# Designing a helical minibinder for a bacterial GAF domain-containing protein

The target, a bacterial GAF domain-containing protein: MVAAAMTAAHYLAAALKAGMSRTAIETALAAVVRRSGMSEFWITDETGRIVFGSEPMDFVFPSDPDGDSQGAPFAALLQGTTDVVIQDPQPRELDGKVFQYVGVAGVDCPRIIQVGVADPG

The starting minibinder, 71 residues long: SEFSAAALRAVYEQLEEFLEAAAGYPRFKNAFLDTLASVPPGSPYRRFLRIIRRLVRVIYRRVLRRLRRRQ

The site on the target is largely helical and rich in alanine, with His10, Tyr11, Val32 and Arg35 among its larger side chains. The binder's first helix runs past target Ala4, Thr7, Val32 and Arg35. Its second helix covers target His10, Tyr11 and Ala14, and its third approaches target Ala3.

All structures and binding effects described here are computed, not measured. Each round makes substitutions in the binder and compares the result with the parent sequence, the best design up to that point. Substitutions carry forward only when a variant becomes the new parent.

## Round 1: Gln14 and Ile52

Changing Gln14 to Val in the first helix and Ile52 to Tyr in the third makes the modelled interaction much weaker. Gln14 hydrogen-bonds to the backbone of target Ala4 and touches target Thr7, Val32 and Met38. The shorter valine reaches only Thr7 and Val32, while binder Glu13 and Glu16 lose hold of target Arg35. Tyr52 adds hydrogen bonds to target Thr7 and the Ala3 backbone, apparently too little to compensate.

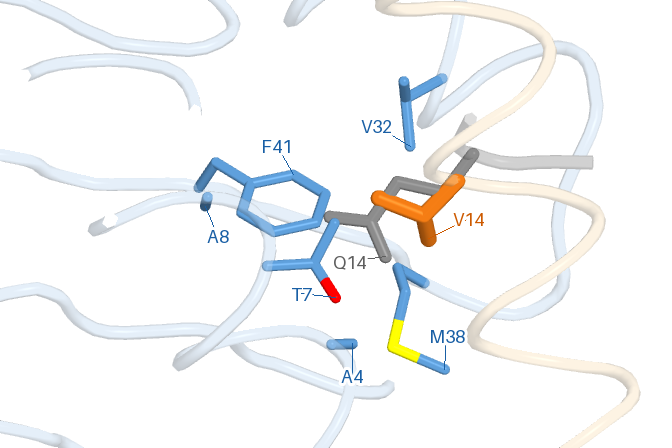
Gln14 to Val, with the old side chain gray, the new one orange, and target residues including Ala4, Thr7, Val32 and Met38 blue. Only one of the repeated predictions is pictured each time, with dashes for its possible hydrogen bonds; the text counts only contacts that most of the models share.

## Round 2: Glu17 and Phe32

With Glu17 to Met in the first helix and Phe32 to Val in the second, the modelled interaction weakens sharply. Methionine stays beside target Arg35 but cannot reproduce the glutamate's salt bridge, and binder Glu16 loses its bridge too. The Phe32 ring spans target His10, Tyr11 and Ala14, whereas valine meets only Ala14. Lost charge pairing, lost aromatic surface or both could be responsible.

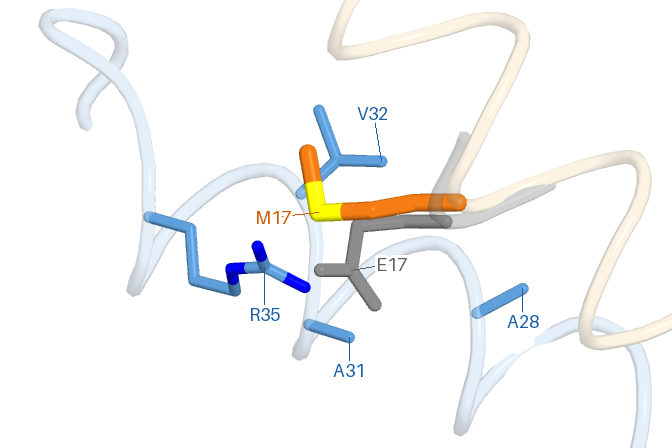
Glu17 to Met beside target Ala28, Ala31, Val32 and Arg35.

## Round 3: Gln14 and Phe32

Gln14 to His and Phe32 to His together give a far weaker modelled interaction. The variant cannot be placed reliably on the target, so its contacts are unknown. Histidine is less flexible than glutamine and more polar than phenylalanine, and may fit poorly near target Ala4 or against target Tyr11.

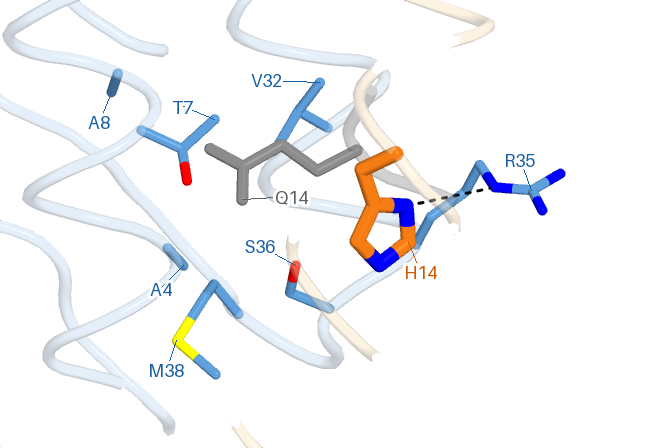
Gln14 to His, with target residues including Ala4, Thr7, Val32 and Met38.

## Round 4: Phe28 and Leu36

The second helix receives Phe28 to His and Leu36 to Tyr, and the modelled interaction becomes much weaker. No dependable bound arrangement emerges. In the parent sequence, Phe28 rests among target Tyr11, Ala14, Ala15, Ala18 and Met20, a mostly nonpolar patch that may disfavor histidine. Tyrosine might also be too large where Leu36 meets target His10.

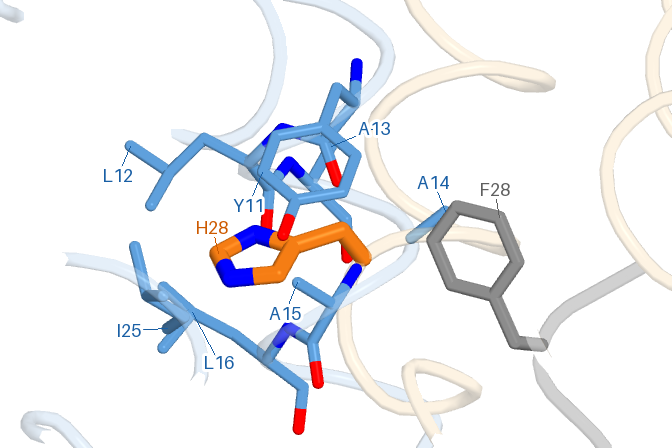
Phe28 to His, with the variant overlaid on the parent's pose near target Tyr11, Ala14 and Ala15.

## Round 5: Tyr25 and Leu49

Changing Tyr25 to Asn in the loop after the first helix and Leu49 to Tyr in the third helix makes the modelled interaction stronger. Leu49 only grazes target His10, but tyrosine hydrogen-bonds to it and lies against both it and target Met6. Binder Phe48 also reaches Met6.

Asn25 gives up the old ring's contacts with target Gly19 and Met20, and binder Tyr45 leaves target Val2 and Val84. The firmer hold on His10 plausibly outweighs such losses, although neither substitution is tested alone. Both enter the parent sequence.

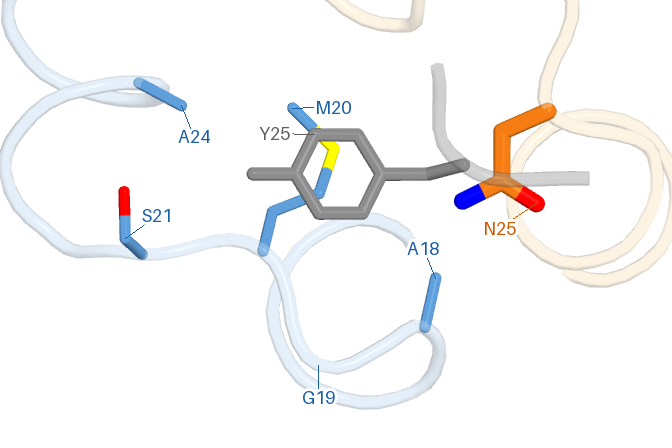
Tyr25 to Asn near target Ala18, Gly19 and Met20.

## Round 6: Gln14 and Ala31

Gln14 to Trp, paired with Ala31 to Ile in the second helix, greatly weakens the modelled interaction. Tryptophan reaches target Ser36 and Met38 but gives up target Thr7 and the hydrogen bond to the Ala4 backbone. Binder Val11 also parts from target Ala3. Isoleucine keeps alanine's contacts and adds target Ala18, so the bulky indole seems the likelier cause.

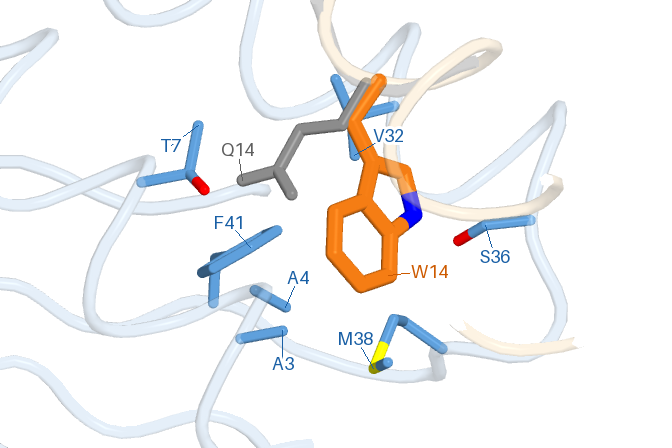
Gln14 to Trp among target Ala4, Thr7, Val32, Ser36 and Met38.

## Round 7: Phe18 and Ala31

After Phe18 to Tyr in the first helix and Ala31 to Trp in the second, the modelled interaction is far weaker. The binder's position becomes uncertain, leaving only the old contacts as a guide. Phe18 sits among target Tyr11, Ala28, Leu29 and Val32, where burying a hydroxyl could be costly. Tryptophan may also crowd target Ala14 and Lys17.

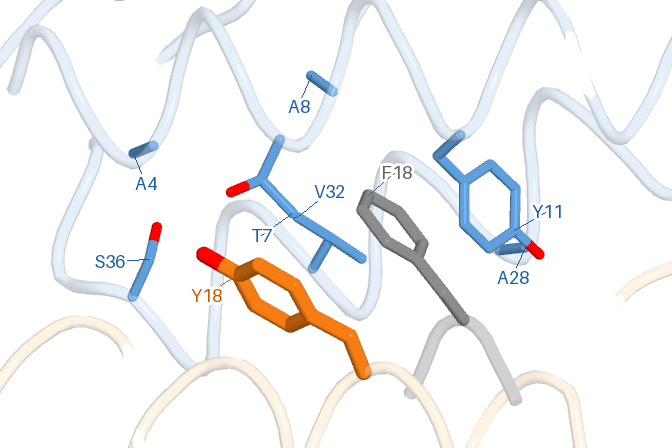
Phe18 to Tyr, with target residues including Thr7, Tyr11, Ala28 and Val32.

## Round 8: Ala10 and Gln14

Ala10 to Thr and Gln14 to Met, a turn apart on the first helix, strengthen the modelled interaction. Threonine touches target Met38, where alanine had no lasting contact. Methionine forfeits glutamine's backbone hydrogen bond but keeps target Ala4, Thr7 and Val32 and adds target Ala8 and Phe41. Meanwhile, binder Leu15 and Phe18 lose target Thr7, and Phe18 also loses Ala8.

A flexible, unbranched, nonpolar chain may fill this space better than valine, histidine or tryptophan, though Thr10 could share the credit. Both substitutions pass into the parent sequence.

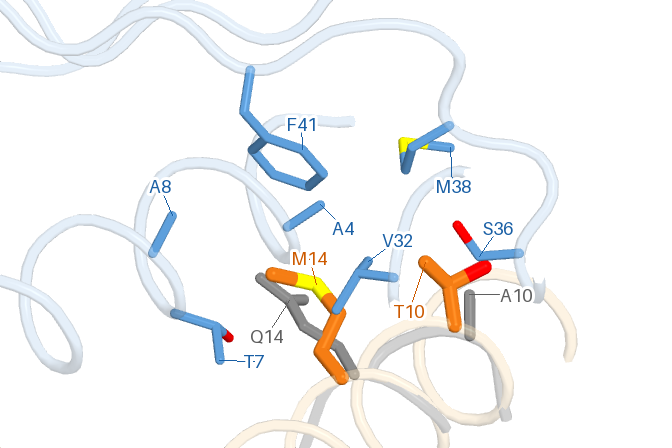
Gln14 to Met and Ala10 to Thr, with target Ala4, Thr7, Ala8, Val32, Met38 and Phe41.

## Round 9: Glu13 and Thr35

Glu13 to Leu in the first helix and Thr35 to Ser in the second leave the modelled interaction about the same. Leucine still lies against target Arg35 and also meets target Ser36. Serine preserves threonine's hydrogen bonds to target His10, suggesting that the extra methyl group matters little. Neither substitution is kept.

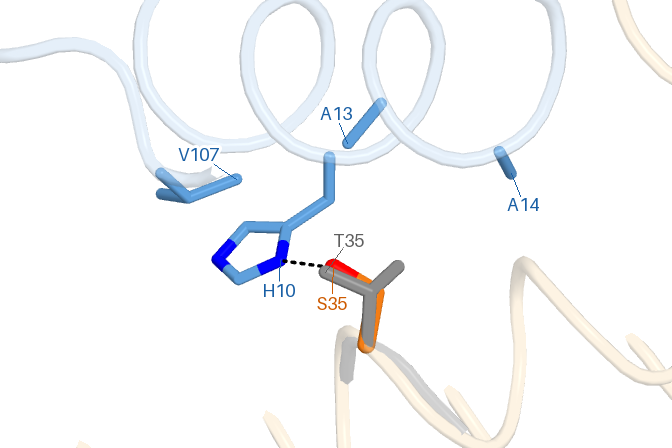
Thr35 to Ser beside target His10, Ala13, Ala14 and Val107.

## Round 10: Ala21 and Leu64

With Ala21 to Glu in the first helix and Leu64 to Arg in the third, the modelled interaction is essentially unchanged. Glutamate extends a marginal contact with target Ala28 across target Ala24, Thr27 and Ala28, while position 64 stays off the interface. Added contact need not bring a predicted gain, and the parent sequence stands.

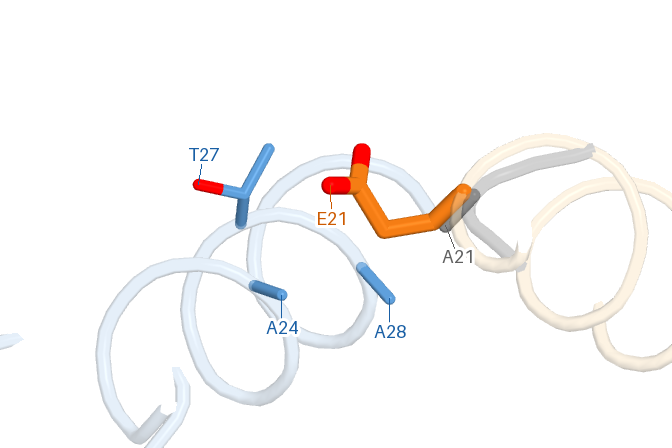
Ala21 to Glu next to target Ala24, Thr27 and Ala28.

## Round 11: Phe48 and Tyr49

Phe48 to Leu and Tyr49 to Glu, neighbors in the third helix, produce a much weaker modelled interaction. Leucine retains the contacts with target Ala3 and Met6. Glutamate, however, loses both the hydrogen bond and the packing that tyrosine offers target His10, which points to position 49 as the probable cause.

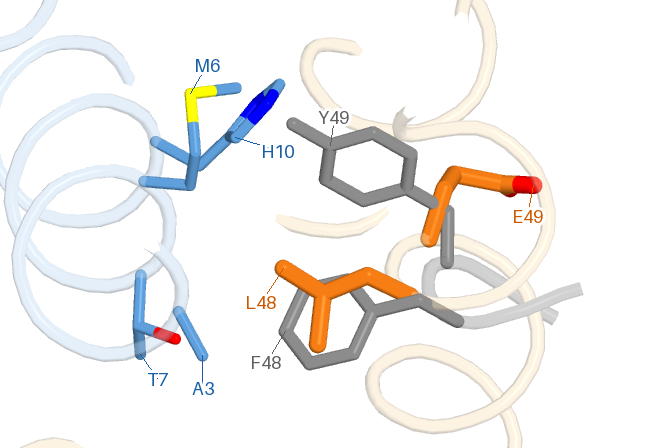
Phe48 to Leu and Tyr49 to Glu, with target Ala3, Met6, Thr7 and His10.

## Round 12: Ser1 and Lys29

On changing Ser1 to Gly at the amino terminus and Lys29 to Gly in the second helix, the modelled interaction gets weaker. Neither position consistently touches the target before or after, so the contacts do not explain the result. Glycine at position 29 might destabilize its helix.

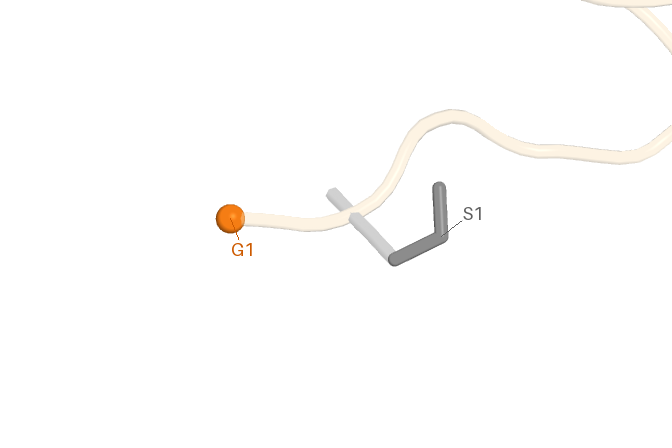
Ser1 to Gly, with the old binder overlaid on the new pose and no target residue near enough to draw.

## Round 13: Val11 and Glu17

Val11 to Phe and Glu17 to Met, both in the first helix, leave the modelled interaction far weaker. Phenylalanine touches target Ala3 as valine does. Methionine keeps target Ala31, Val32 and Arg35 but lacks the salt bridge, and binder Glu13 and Glu16 no longer lie against that arginine. As in round 2, nonpolar contact seems a poor replacement for the charge.

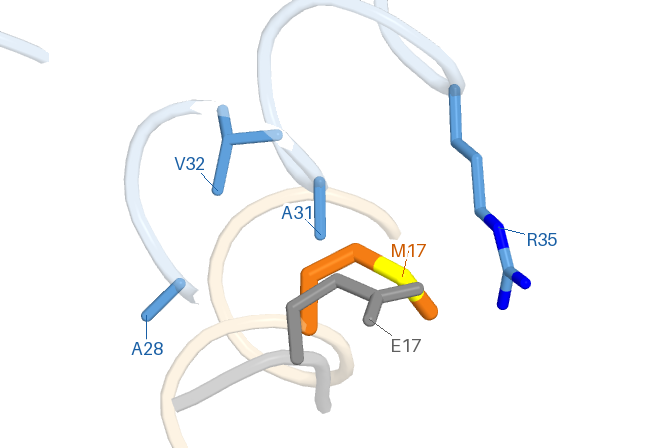
Glu17 to Met, with target Ala28, Ala31, Val32 and Arg35.

## Round 14: Phe3 and Leu15

Combining Phe3 to Trp in the amino-terminal loop with Leu15 to Gly in the first helix weakens the modelled interaction greatly. Position 3 has no persistent target contact in either form, and Leu15 has only a glancing one with target Thr7 to lose. The contacts thus explain little. Glycine may loosen the helix that presents binder Met14 and Phe18.

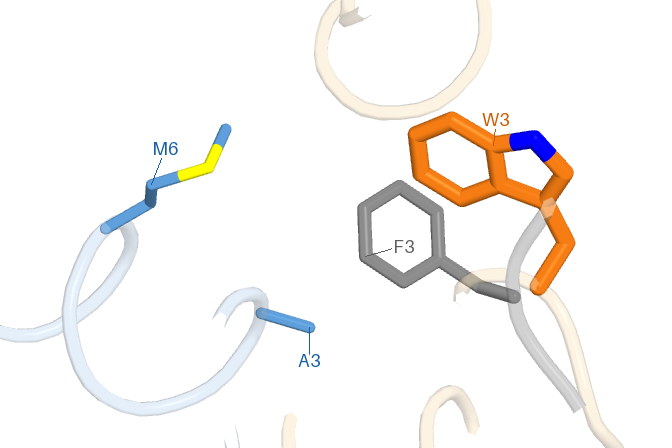
Phe3 to Trp, with target Ala3 and Met6.

## Round 15: Ala31 and Phe48

Following Ala31 to Leu and Phe48 to Asp, the modelled interaction holds roughly steady. Leucine keeps target Ala14 and Lys17 and adds Ala18, while aspartate leaves target Ala3 and scarcely reaches Met6. Either the Phe48 ring contributes little or the two effects cancel. The parent sequence is retained.

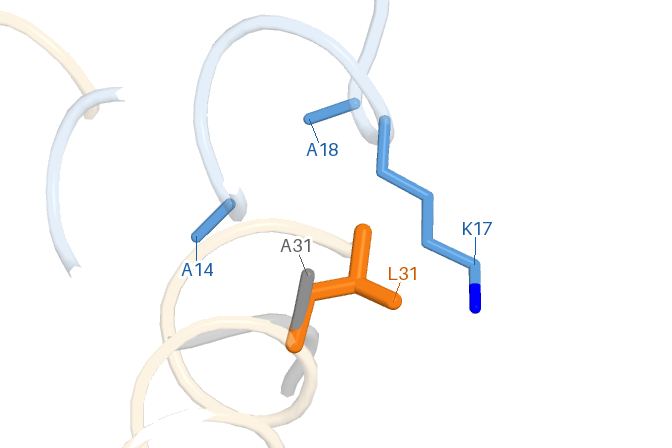
Ala31 to Leu beside target Ala14, Lys17 and Ala18.

## Round 16: Leu36 and Tyr49

Leu36 to Tyr and Tyr49 to Met make the modelled interaction much weaker. Tyr36 touches target His10 as leucine does, without hydrogen-bonding to it. Met49 loses tyrosine's hydrogen bond and merely brushes target Met6 and His10. This echoes round 11, although Tyr36, also present in round 4, may contribute.

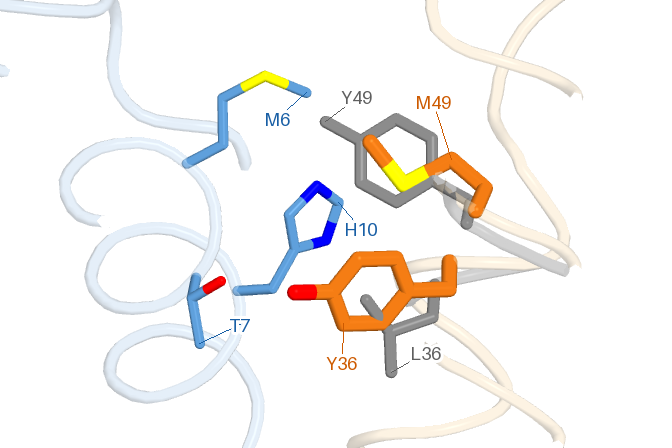
Tyr49 to Met and Leu36 to Tyr near target Met6, Thr7 and His10.

## Round 17: Glu13 and Glu16

The first helix takes Glu13 to Asp and Glu16 to Pro, and the modelled interaction weakens. The shorter aspartate hardly reaches target Arg35, and proline removes Glu16's contact and salt bridge with it. Lacking a backbone amide hydrogen, proline may also distort the helix.

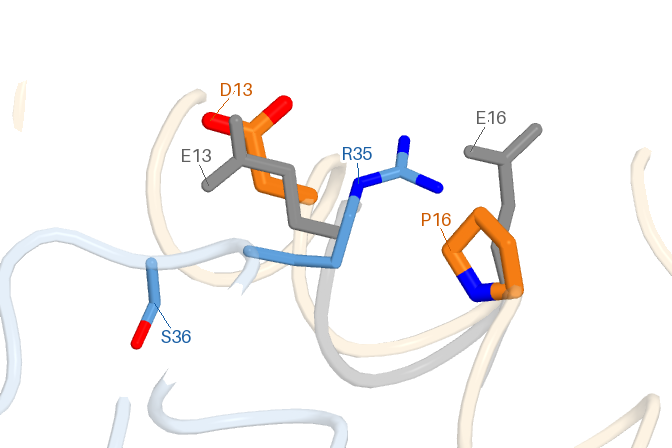
Glu13 to Asp and Glu16 to Pro, with target Arg35 and Ser36.

## Round 18: Glu17 and Arg27

With Glu17 to Tyr in the first helix and Arg27 to Leu in the second, the modelled interaction becomes far weaker. Leucine maintains arginine's contact with target Ala18. Tyrosine loses target Ala31 and the salt bridge to target Arg35, while binder Thr10 and Met14 lose target Met38 and Ala8, respectively. The missing negative charge is again a likely cause.

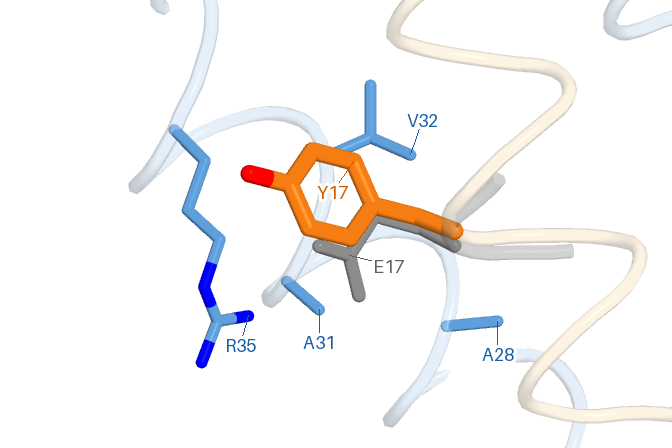
Glu17 to Tyr beside target Ala28, Ala31, Val32 and Arg35.

## The resulting design

The best design overall comes from round 8 and has a stronger modelled interaction than the starting binder. It carries Ala10 to Thr, Gln14 to Met, Tyr25 to Asn and Leu49 to Tyr.

Its sequence: SEFSAAALRTVYEMLEEFLEAAAGNPRFKNAFLDTLASVPPGSPYRRFYRIIRRLVRVIYRRVLRRLRRRQ

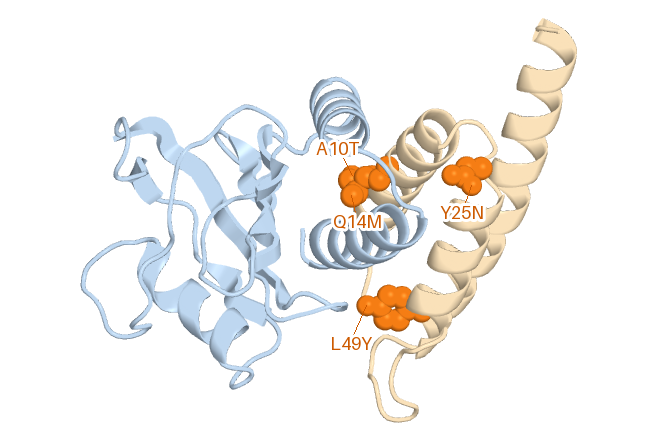
The whole final complex, with the target pale blue, the binder pale orange and the side chains that differ from the start as orange spheres.

## What the predictions favor

Because substitutions come in pairs, the preferences of single positions are inferences. On the binder's first helix, the predictions favor a flexible, unbranched side chain at position 14, with methionine reaching target Ala8 and Phe41 and Thr10 alongside it. They also favor glutamates at positions 16 and 17 to pair with target Arg35. Every variant lacking Glu17 has much weaker predicted binding.

Around target His10, they favor hydrogen-bonding partners: tyrosine at binder position 49 and threonine or serine at 35. Phenylalanines at binder positions 18, 28 and 32 cover the largely nonpolar surface around target Tyr11, and variants with smaller or more polar residues there fare much worse. Binder positions 13, 21, 31 and 48 accept some changes without a net predicted gain.

The predictions argue against branched or ring-bearing residues at position 14, uncharged residues at 17, tyrosine at 36 and the removal of Tyr49. They also disfavor glycine or proline within the helices, even where the side chain makes little contact with the target.